Reading a nanobody interface on ecotin

The surface of ecotin that this nanobody covers is mostly loop, including a long stretch rich in glycine, alanine and proline, with methionine and phenylalanine side chains contributed by neighboring strands. Ecotin is a serine protease inhibitor from Gammaproteobacteria.

Target sequence: MLADDLKPYPTAEPGTARHVIRLPVADDETRLRVELIIGRDMEVDCNHHWFGGKFEREVVAGWGYSMFRLSDVAGPASTMMACPPDEQKRSVFVTIRLDDPFVRYNSKLPIVVYVPEAFSVRYRVWSAPAKTEQATIE

Starting nanobody: QVQLQESGGGLVQPGGSLRLSCAASGSTISKNAVGWYRQAPGKQREPVAISLPSFKNQYAEPVKGRFTISRDNAQNKVYLQMNSLKPEDTAVYYCWLFDVSTGEDSWGQGTQVTVSS

Co-folded model of the target and the binder:
């Protein structure tokens, strides 16, 4: 059953999955940011690999809340090096390059992200110190 | 089941040209990464040229300016135009497809290119 806080959000379209992040209450949420990390595990060589895609914020109809959608996934792209002869392939979480992966930290609202079923959504919380520094005029 | 069939390899003199062709079946190339790798004797297989949907083509440094990858989505084929060929281009050339929906690589059986006087 869907949780009440998900009622405004549509169910996932075929071939996609709806991912939900719920954040705990924090003392000063304005100094926190959530980094979205979307990707999949792949066996890769020594080259750096990534995917591209279209990552958009959409407004939930009738409610004004935001949701996120990844579409048009392409790749993998990679660097084009000849790898050392003794290098073994390894499993790596190969990510989608997102233009803007950061989302506001808000414990009162879920972060709802729709991605193709072959991909996973991870996240990391960033924090800033309370102290700020002043720029110089030059 | 994805199958890739290369053609167009052969023997050519230095400075000559060849055009490799790869016909794909069992998957469409239009939404997938496709490209060419090569393997010279005693060396590892290395990337040569990769075509991505809606992105700039990628080329290995030794072939930039001499090789051009292209695709024909309607015929489900990918091509490698190889100009100004050098003896160091001698290798077996493999067609490659990565299916983004399944996450699986597919490879052709390879076509020999030999650059020699």
């Amino acid at each position: 059953m869907l949780a009440d806080d998900l009622k405004p959000y549509p169910t996932a379209e075929p071939g996609t999955a709806r991912h939900v992040i719920r954040l705990p209450v924090a003392d000063d949420e304005t100094r926190l940011r959530v980094e979205l990390i979307i990707g999949r595990d792949m066996e890769v060589d020594c080259n750096h690999h990534w995917f591209g895609g279209k990552f958009e914020r959409e407004v939930v109809a009738g409610w004004g809340y935001s949701m996120f959608r990844l579409s048009d996934v392409a790749g993998p792209a990679s660097t084009m090096m000849a790898c050392p002869p003794d290098e073994q392939k390894r499993s790596v979480f190969v990510t989608i390059r997102l233009d803007d992966p950061f989302v506001r930290y808000n414990s009162k609202l879920p972060i709802v992200v729709y991605v193709p079923e072959a991909f996973s959504v991870r996240y990391r919380v960033w924090s800033a110190p309370a102290k700020t520094e002043q720029a110089t005029i030059e | 089941q994805v199958q890739l069939q290369e053609s167009g390899g052969g023997l050519v003199q230095p400075g000559g040209s060849l055009r490799l062709s790869c016909a794909a079946s069992g998957s469409t190339i239009s939404k997938n990464a496709v490209g060419w790798y090569r393997q010279a004797p005693g060396k590892q297989r290395e990337p040569v040229a990769i075509s991505l949907p809606s992105f700039k083509n990628q080329y290995a440094e030794p072939v930039k300016g001499r090789f051009t990858i292209s695709r024909d989505n309607a015929q489900n084929k990918v091509y490698l135009q190889m100009n100004s060929l050098k003896p160091e281009d001698t290798a077996v050339y493999y067609c490659w497809l990565f299916d983004v929906s399944t996450g699986e690589d597919s490879w052709g059986q390879g076509t020999q290119v030999t650059v020699s006087s």

Numbering is sequential along each chain, not by an antibody scheme. All structures here are computed, and every verdict on binding comes from a predicted score for the interface, not from measurement.

At the outset, the binder's framework residues Gln44, Glu46 and Pro47 meet target Pro85, Ala82 and Met80, respectively. CDR2 lies mainly along target residues 74 to 80, and CDR3 reaches Met42, Phe51 and Pro76. Each mutant is compared with the template, meaning the best design so far.

We begin with S101T in CDR3, where the binder's serine only grazes target Ala118. The edit is predicted to be tolerated, with no real change, and the template stays. Threonine grazes the same alanine, so its extra methyl group apparently finds little to do in this setting.

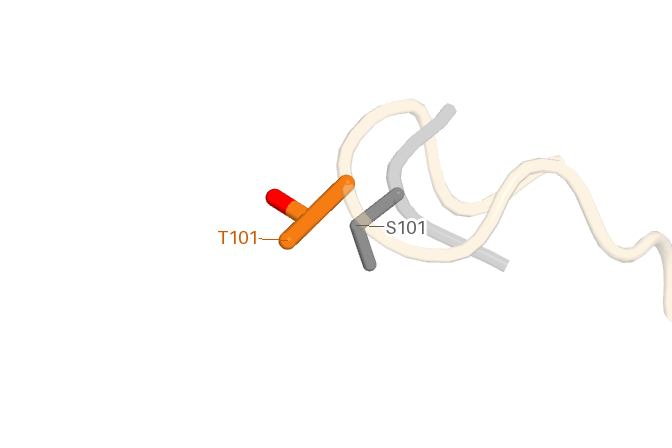
Close-up of S101T, with the old side chain gray and the new one orange; target residues, blue in these views, are too distant to be drawn here. The close-ups each come from a single predicted structure, whose polar contacts are dashed; the discussion ignores those that don't recur across predictions.

L52G removes a CDR2 side chain that rests against target Gly75 and Ala77. The mutant is a poorer predicted binder and is set aside. It cannot be placed reliably on the target. Glycine gives up the leucine's nonpolar surface and makes the backbone more flexible, and either could matter.

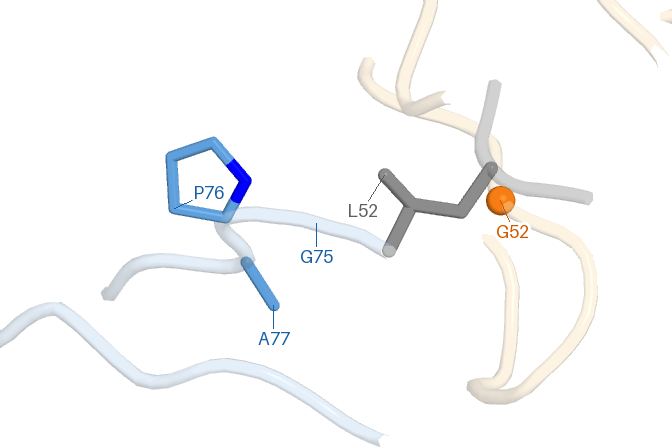
L52G beside target Gly75, Pro76 and Ala77.

In CDR3, F98R replaces a ring that lies against target Met42, Phe51 and Pro76. This edit is computed to be unfavorable. No dependable binding mode emerges, probably because a charged, flexible arginine is a poor partner for these nonpolar side chains.

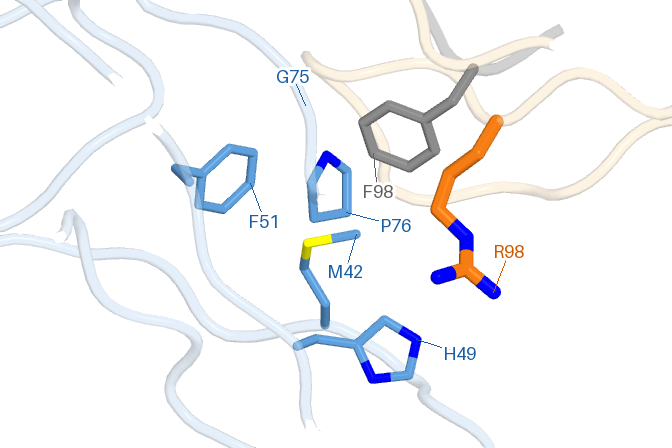
F98R with target Met42, His49, Phe51, Gly75 and Pro76.

F98Y adds a hydroxyl to that same ring between target Met42, Phe51 and Pro76. The calculation finds little difference, so phenylalanine remains. Tyrosine keeps the same partners, suggesting that the shared six-membered ring does the work and the hydroxyl is merely accommodated.

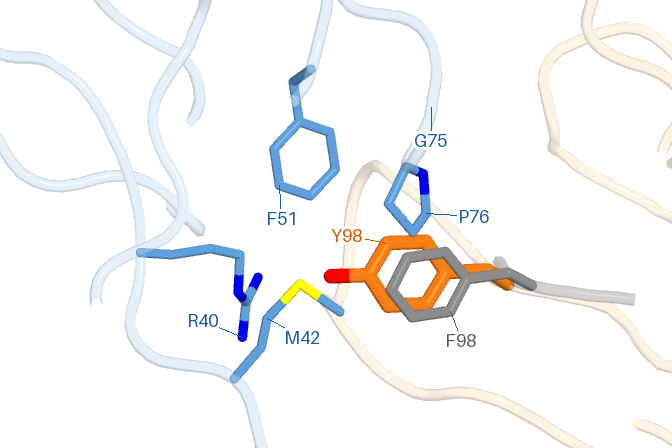
F98Y among target Arg40, Met42, Phe51, Gly75 and Pro76.

A33T lies in CDR1, where the alanine is just within reach of target Gly75 and Pro76. The edit is predicted to be advantageous, and this mutant becomes the template. Thr33 sits against Gly75 and hydrogen-bonds to its backbone, although binder Phe55 loses contact with target Ala74. Glycine leaves its backbone accessible, which likely suits a short side chain bearing a hydroxyl.

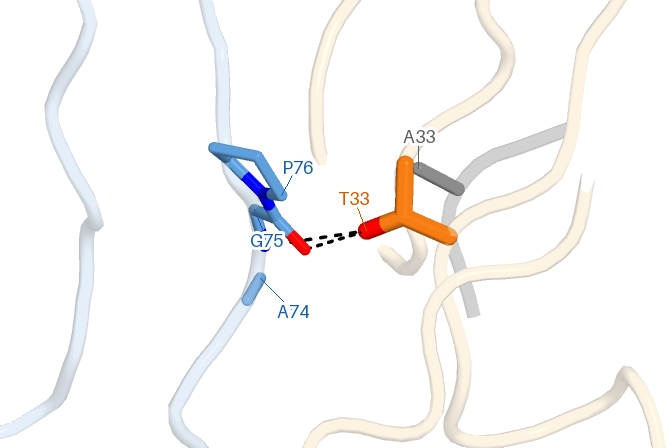
A33T next to target Ala74, Gly75 and Pro76.

G103D puts an acidic side chain on a CDR3 glycine that lightly brushes target Arg40 and Ala118. The mutant is strongly disfavored by the calculation and is dropped. Its position on the target becomes uncertain. A nearby arginine does not guarantee a salt bridge: there may be no room for aspartate, or the loop may need a backbone shape that only glycine readily adopts.

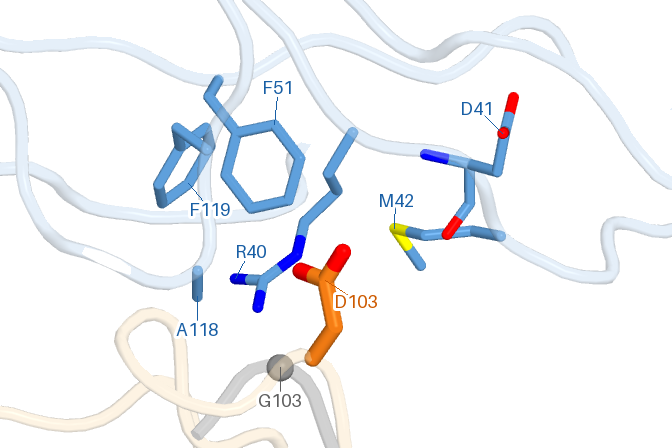
G103D laid onto the earlier design's pose, with target Arg40, Asp41, Met42, Phe51, Ala118 and Phe119.

Back in CDR2, P53K replaces a proline that has only marginal contact with target Ala74. The result is a better predicted binder and the new template. Lys53 lies along Ala74 and hydrogen-bonds to the backbone of target Val73. Elsewhere, binder Phe55 regains Ala74, while binder Gln44 loses a hydrogen bond to the backbone of target Glu87. Lysine plausibly helps by offering both reach and a hydrogen-bond donor, which proline lacks.

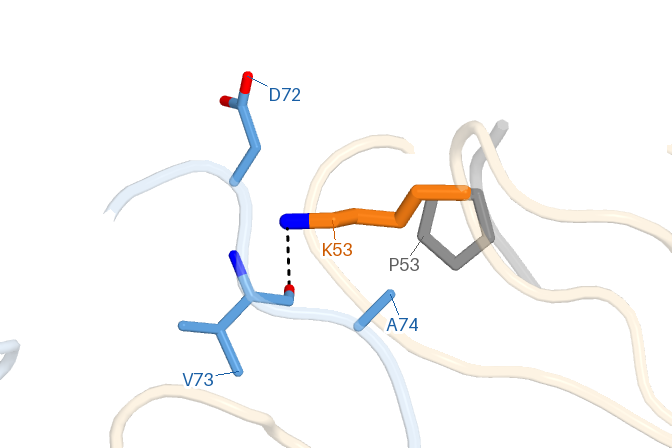
P53K alongside target Asp72, Val73 and Ala74.

V100Y enlarges a CDR3 residue that nestles against target Val73. It is predicted to be severely damaging, and valine is retained. The model offers no trustworthy arrangement of the complex. The likely difficulty is bulk, since a long aromatic side chain must fit where a compact, branched one sat.

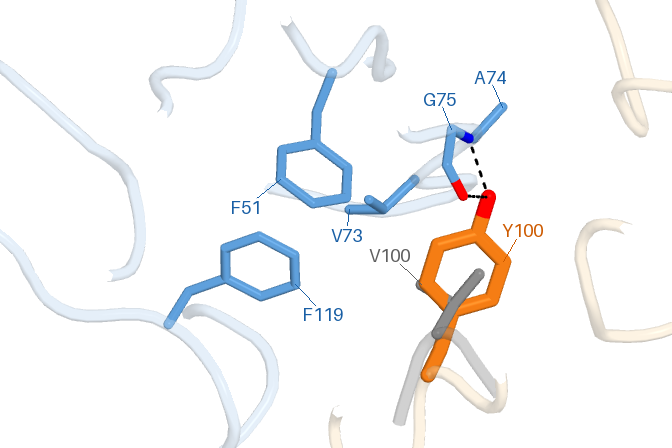
V100Y with target Phe51, Val73, Ala74, Gly75 and Phe119.

L52Y swaps in a ring for the CDR2 leucine, which in the present template leans on target Gly75. The mutant is far inferior by the score, and again no reliable complex is obtained. With glycine and tyrosine both disfavored, the position seems to call for a medium-sized nonpolar side chain that covers the target loop without crowding it.

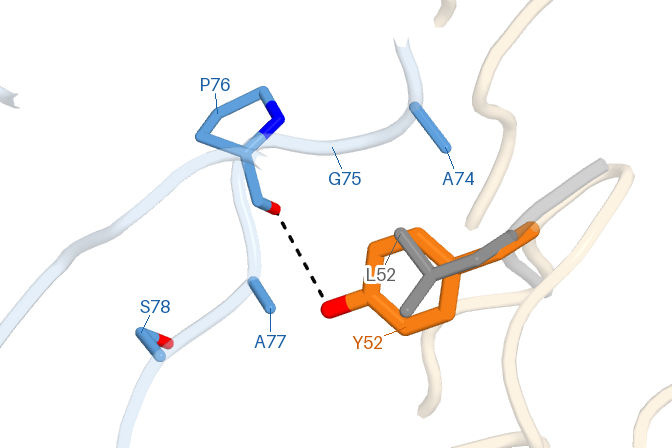
L52Y beside the target stretch from Ala74 to Ser78.

K53R exchanges one base for another where the binder's lysine contacts target Ala74 and bonds to the Val73 backbone. The two are about level by the score, so lysine stays. Arginine keeps the backbone bond and forms a salt bridge with target Asp72, but no longer lies against Ala74. One interaction may simply offset the other, and either long, basic side chain appears to serve.

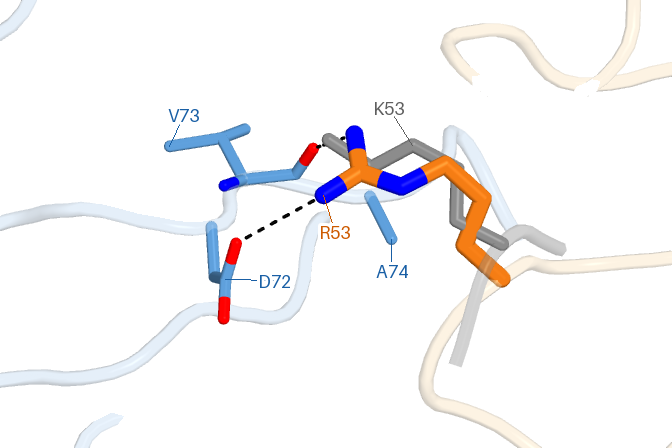
K53R near target Asp72, Val73 and Ala74.

F98W brings a fused double ring to the CDR3 position that touches target Met42, Phe51 and Pro76. The edit is computed to be highly unfavorable and is discarded. The mutant has no well-defined placement. Given that tyrosine is tolerated and arginine is not, the site probably prefers an aromatic ring but lacks the width for tryptophan.

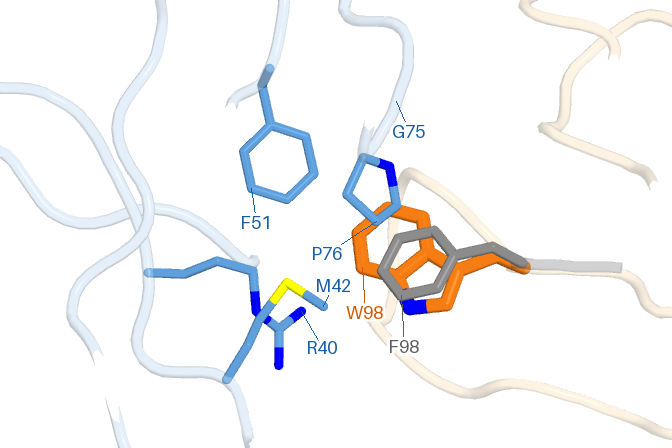
F98W among target Arg40, Met42, Phe51, Gly75 and Pro76.

T33N substitutes an amide for the CDR1 threonine that touches target Gly75 and bonds to its backbone. This is a much poorer predicted binder, and threonine is kept. The prediction settles on no convincing complex. Asparagine can also donate hydrogen bonds, but its donor lies farther from the main chain, so geometry probably counts for more here than polarity alone.

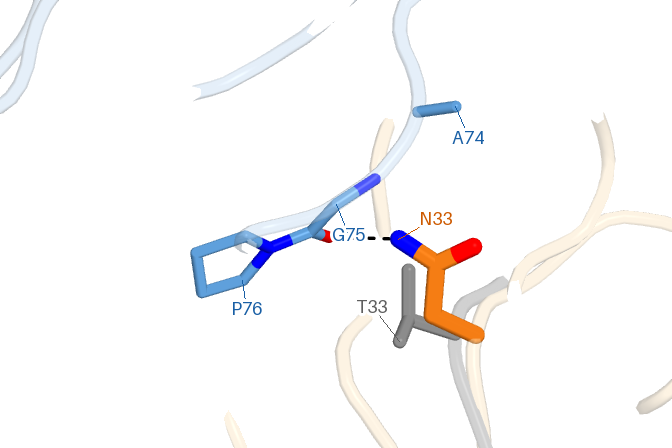
T33N next to target Ala74, Gly75 and Pro76.

S101T is now made on a template carrying A33T/P53K, with the CDR3 serine still only skimming target Ala118. Here the edit is favored by the calculation and is carried forward. The backbone of Thr101 hydrogen-bonds to that of Ala118, and the backbone of binder Gly103 gains a bond to target Arg40. Since both bonds use the binder's main chain, the branched threonine may act by steadying the loop. An edit that was neutral in one background can thus matter in another.

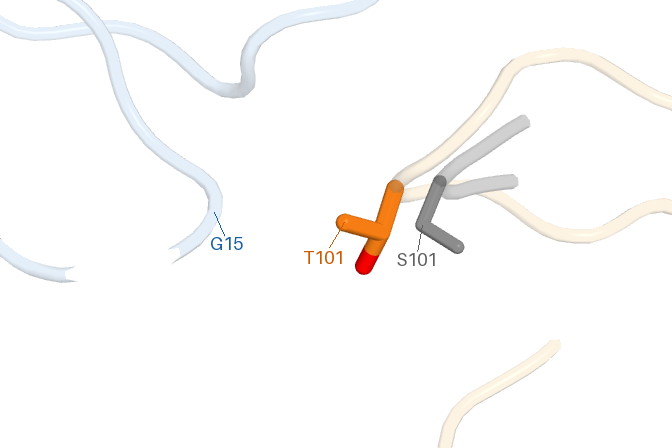
S101T shown with target Gly15.

W96M alters the base of CDR3, where the binder's tryptophan lies against target Pro76. The calculation disfavors it heavily, and the template is unchanged. Methionine makes no persistent contact with the target. Proline rings stack well on aromatic faces, and a thin, flexible side chain presumably cannot supply the same platform.

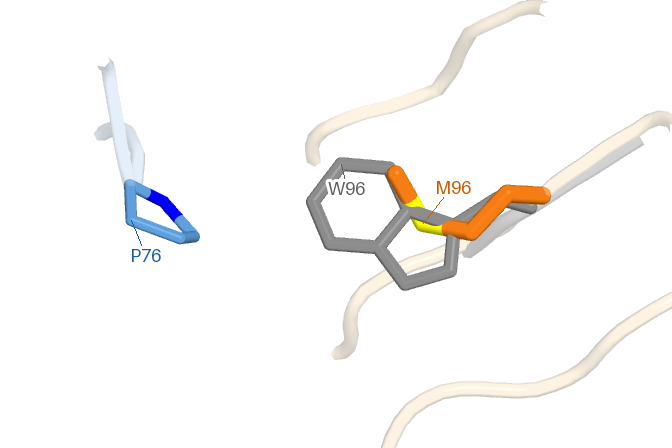
W96M with target Pro76.

D105E lengthens a CDR3 aspartate that has no regular partner on the target. The mutant is superior by the score and takes over as the template. Glu105 has no regular partner either, though binder Thr101 now touches target Gly15. An indirect effect on the loop is possible, but the contacts at position 105 do not explain the gain.

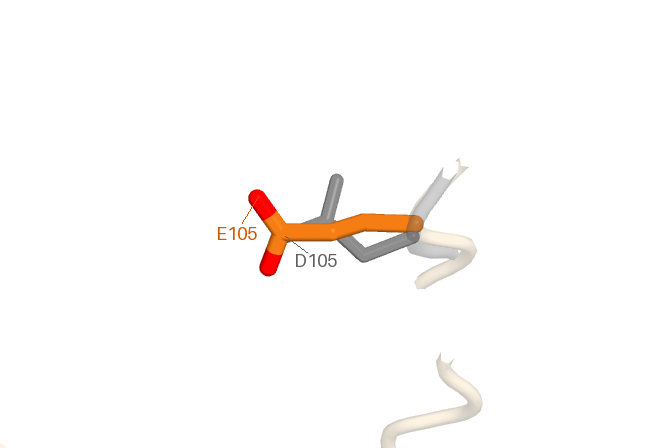
Close-up of D105E, with no target residue near enough to be drawn.

T102I makes a CDR3 side chain nonpolar where the threonine has only glancing contact with target Arg40, Glu117 and Ala118. The edit is computed to be favorable and joins the template. Isoleucine just brushes Arg40 and Ala118 and no longer reaches Glu117. With no firm new contact, the cause of the improvement is unclear.

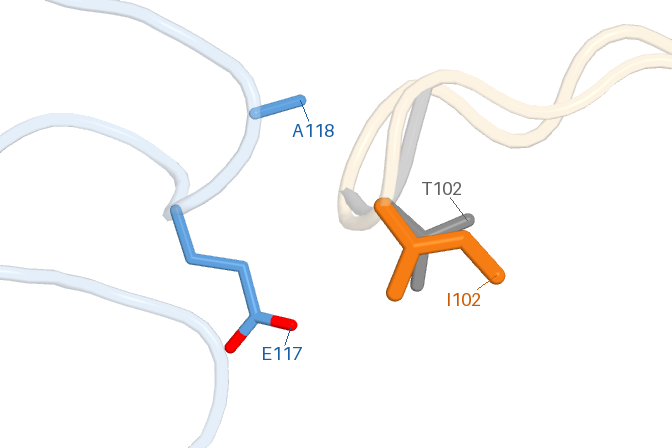
T102I near target Glu117 and Ala118.

T33A restores the original CDR1 residue, removing the threonine that sits on target Gly75 and bonds to its backbone. The reversion is predicted to be very damaging and is not kept. Alanine still touches Gly75, but the hydrogen bond is gone. Binder Lys53 also loses its hold on target Val73 and Ala74, binder Leu52 shifts from Ala74 to Gly75, and binder Glu46 picks up target Ala82. These wider changes suggest that the threonine helps align CDR2 with the target loop.

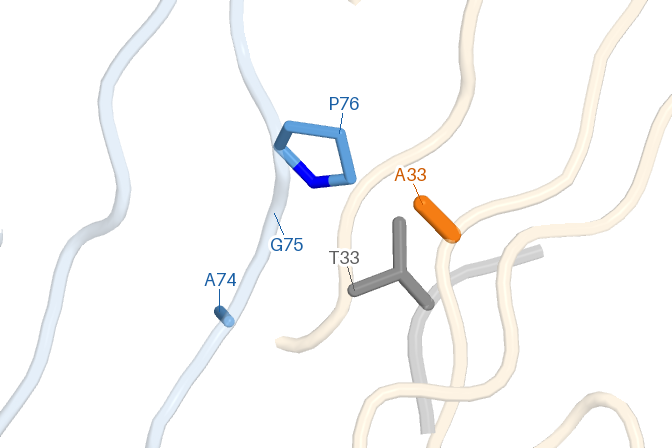
T33A next to target Ala74, Gly75 and Pro76.

The best design overall carries A33T/P53K/S101T/T102I/D105E. It is a far better predicted binder than the starting nanobody, and its interface is modelled with confidence.

Final sequence: QVQLQESGGGLVQPGGSLRLSCAASGSTISKNTVGWYRQAPGKQREPVAISLKSFKNQYAEPVKGRFTISRDNAQNKVYLQMNSLKPEDTAVYYCWLFDVTIGEESWGQGTQVTVSS

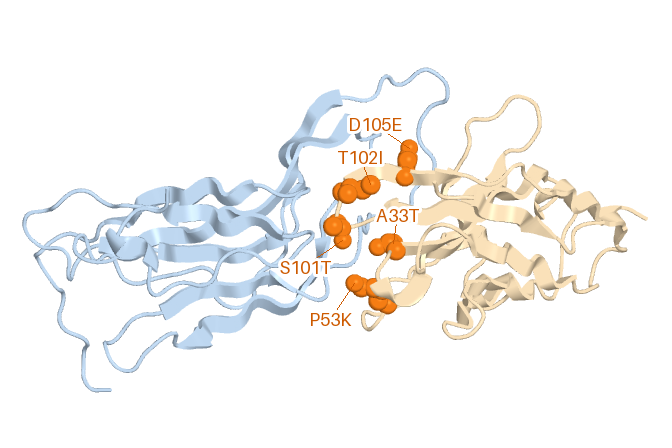
The whole final complex, with ecotin pale blue, the nanobody pale orange and the side chains that differ from the start as orange spheres.

What, then, does this surface want? Along the target loop from Asp72 to Ser78, the predictions favor hydrogen bonds to exposed backbone together with close-fitting side chains. Binder position 33 does best with threonine, bonding to Gly75. Position 53 suits a long, basic residue, lysine or arginine, bonding to Val73; in the final model the lysine also forms a salt bridge with Asp72. Binder Leu52 covers target Ala74 and Ala77, and binder Val100 meets target Val73.

For target Met42, Phe51 and Pro76, the predictions favor phenylalanine or tyrosine at binder position 98, with Trp96 also against the proline. Near target Arg40 and Ala118, they favor Thr101 and Gly103 in the binder, both bonding through their backbones. Ile102 and Glu105 are preferred for less evident reasons. Other binder contacts are present but untested by edits: Pro47, Ile50 and Gln58 on target Met80, Gln58 also on the Ser78 backbone, Ser54 on Asp72, Phe55 on Gly52, Gly53 and Ala74, and Gln44 on Pro85.

The predictions argue against extra bulk in the binder (tyrosine at 52 or 100, tryptophan at 98), against giving up packing surface (glycine at 52, methionine at 96), against misplaced charge (arginine at 98, aspartate at 103), and against trading the hydroxyl-bearing threonine at 33 for alanine or asparagine.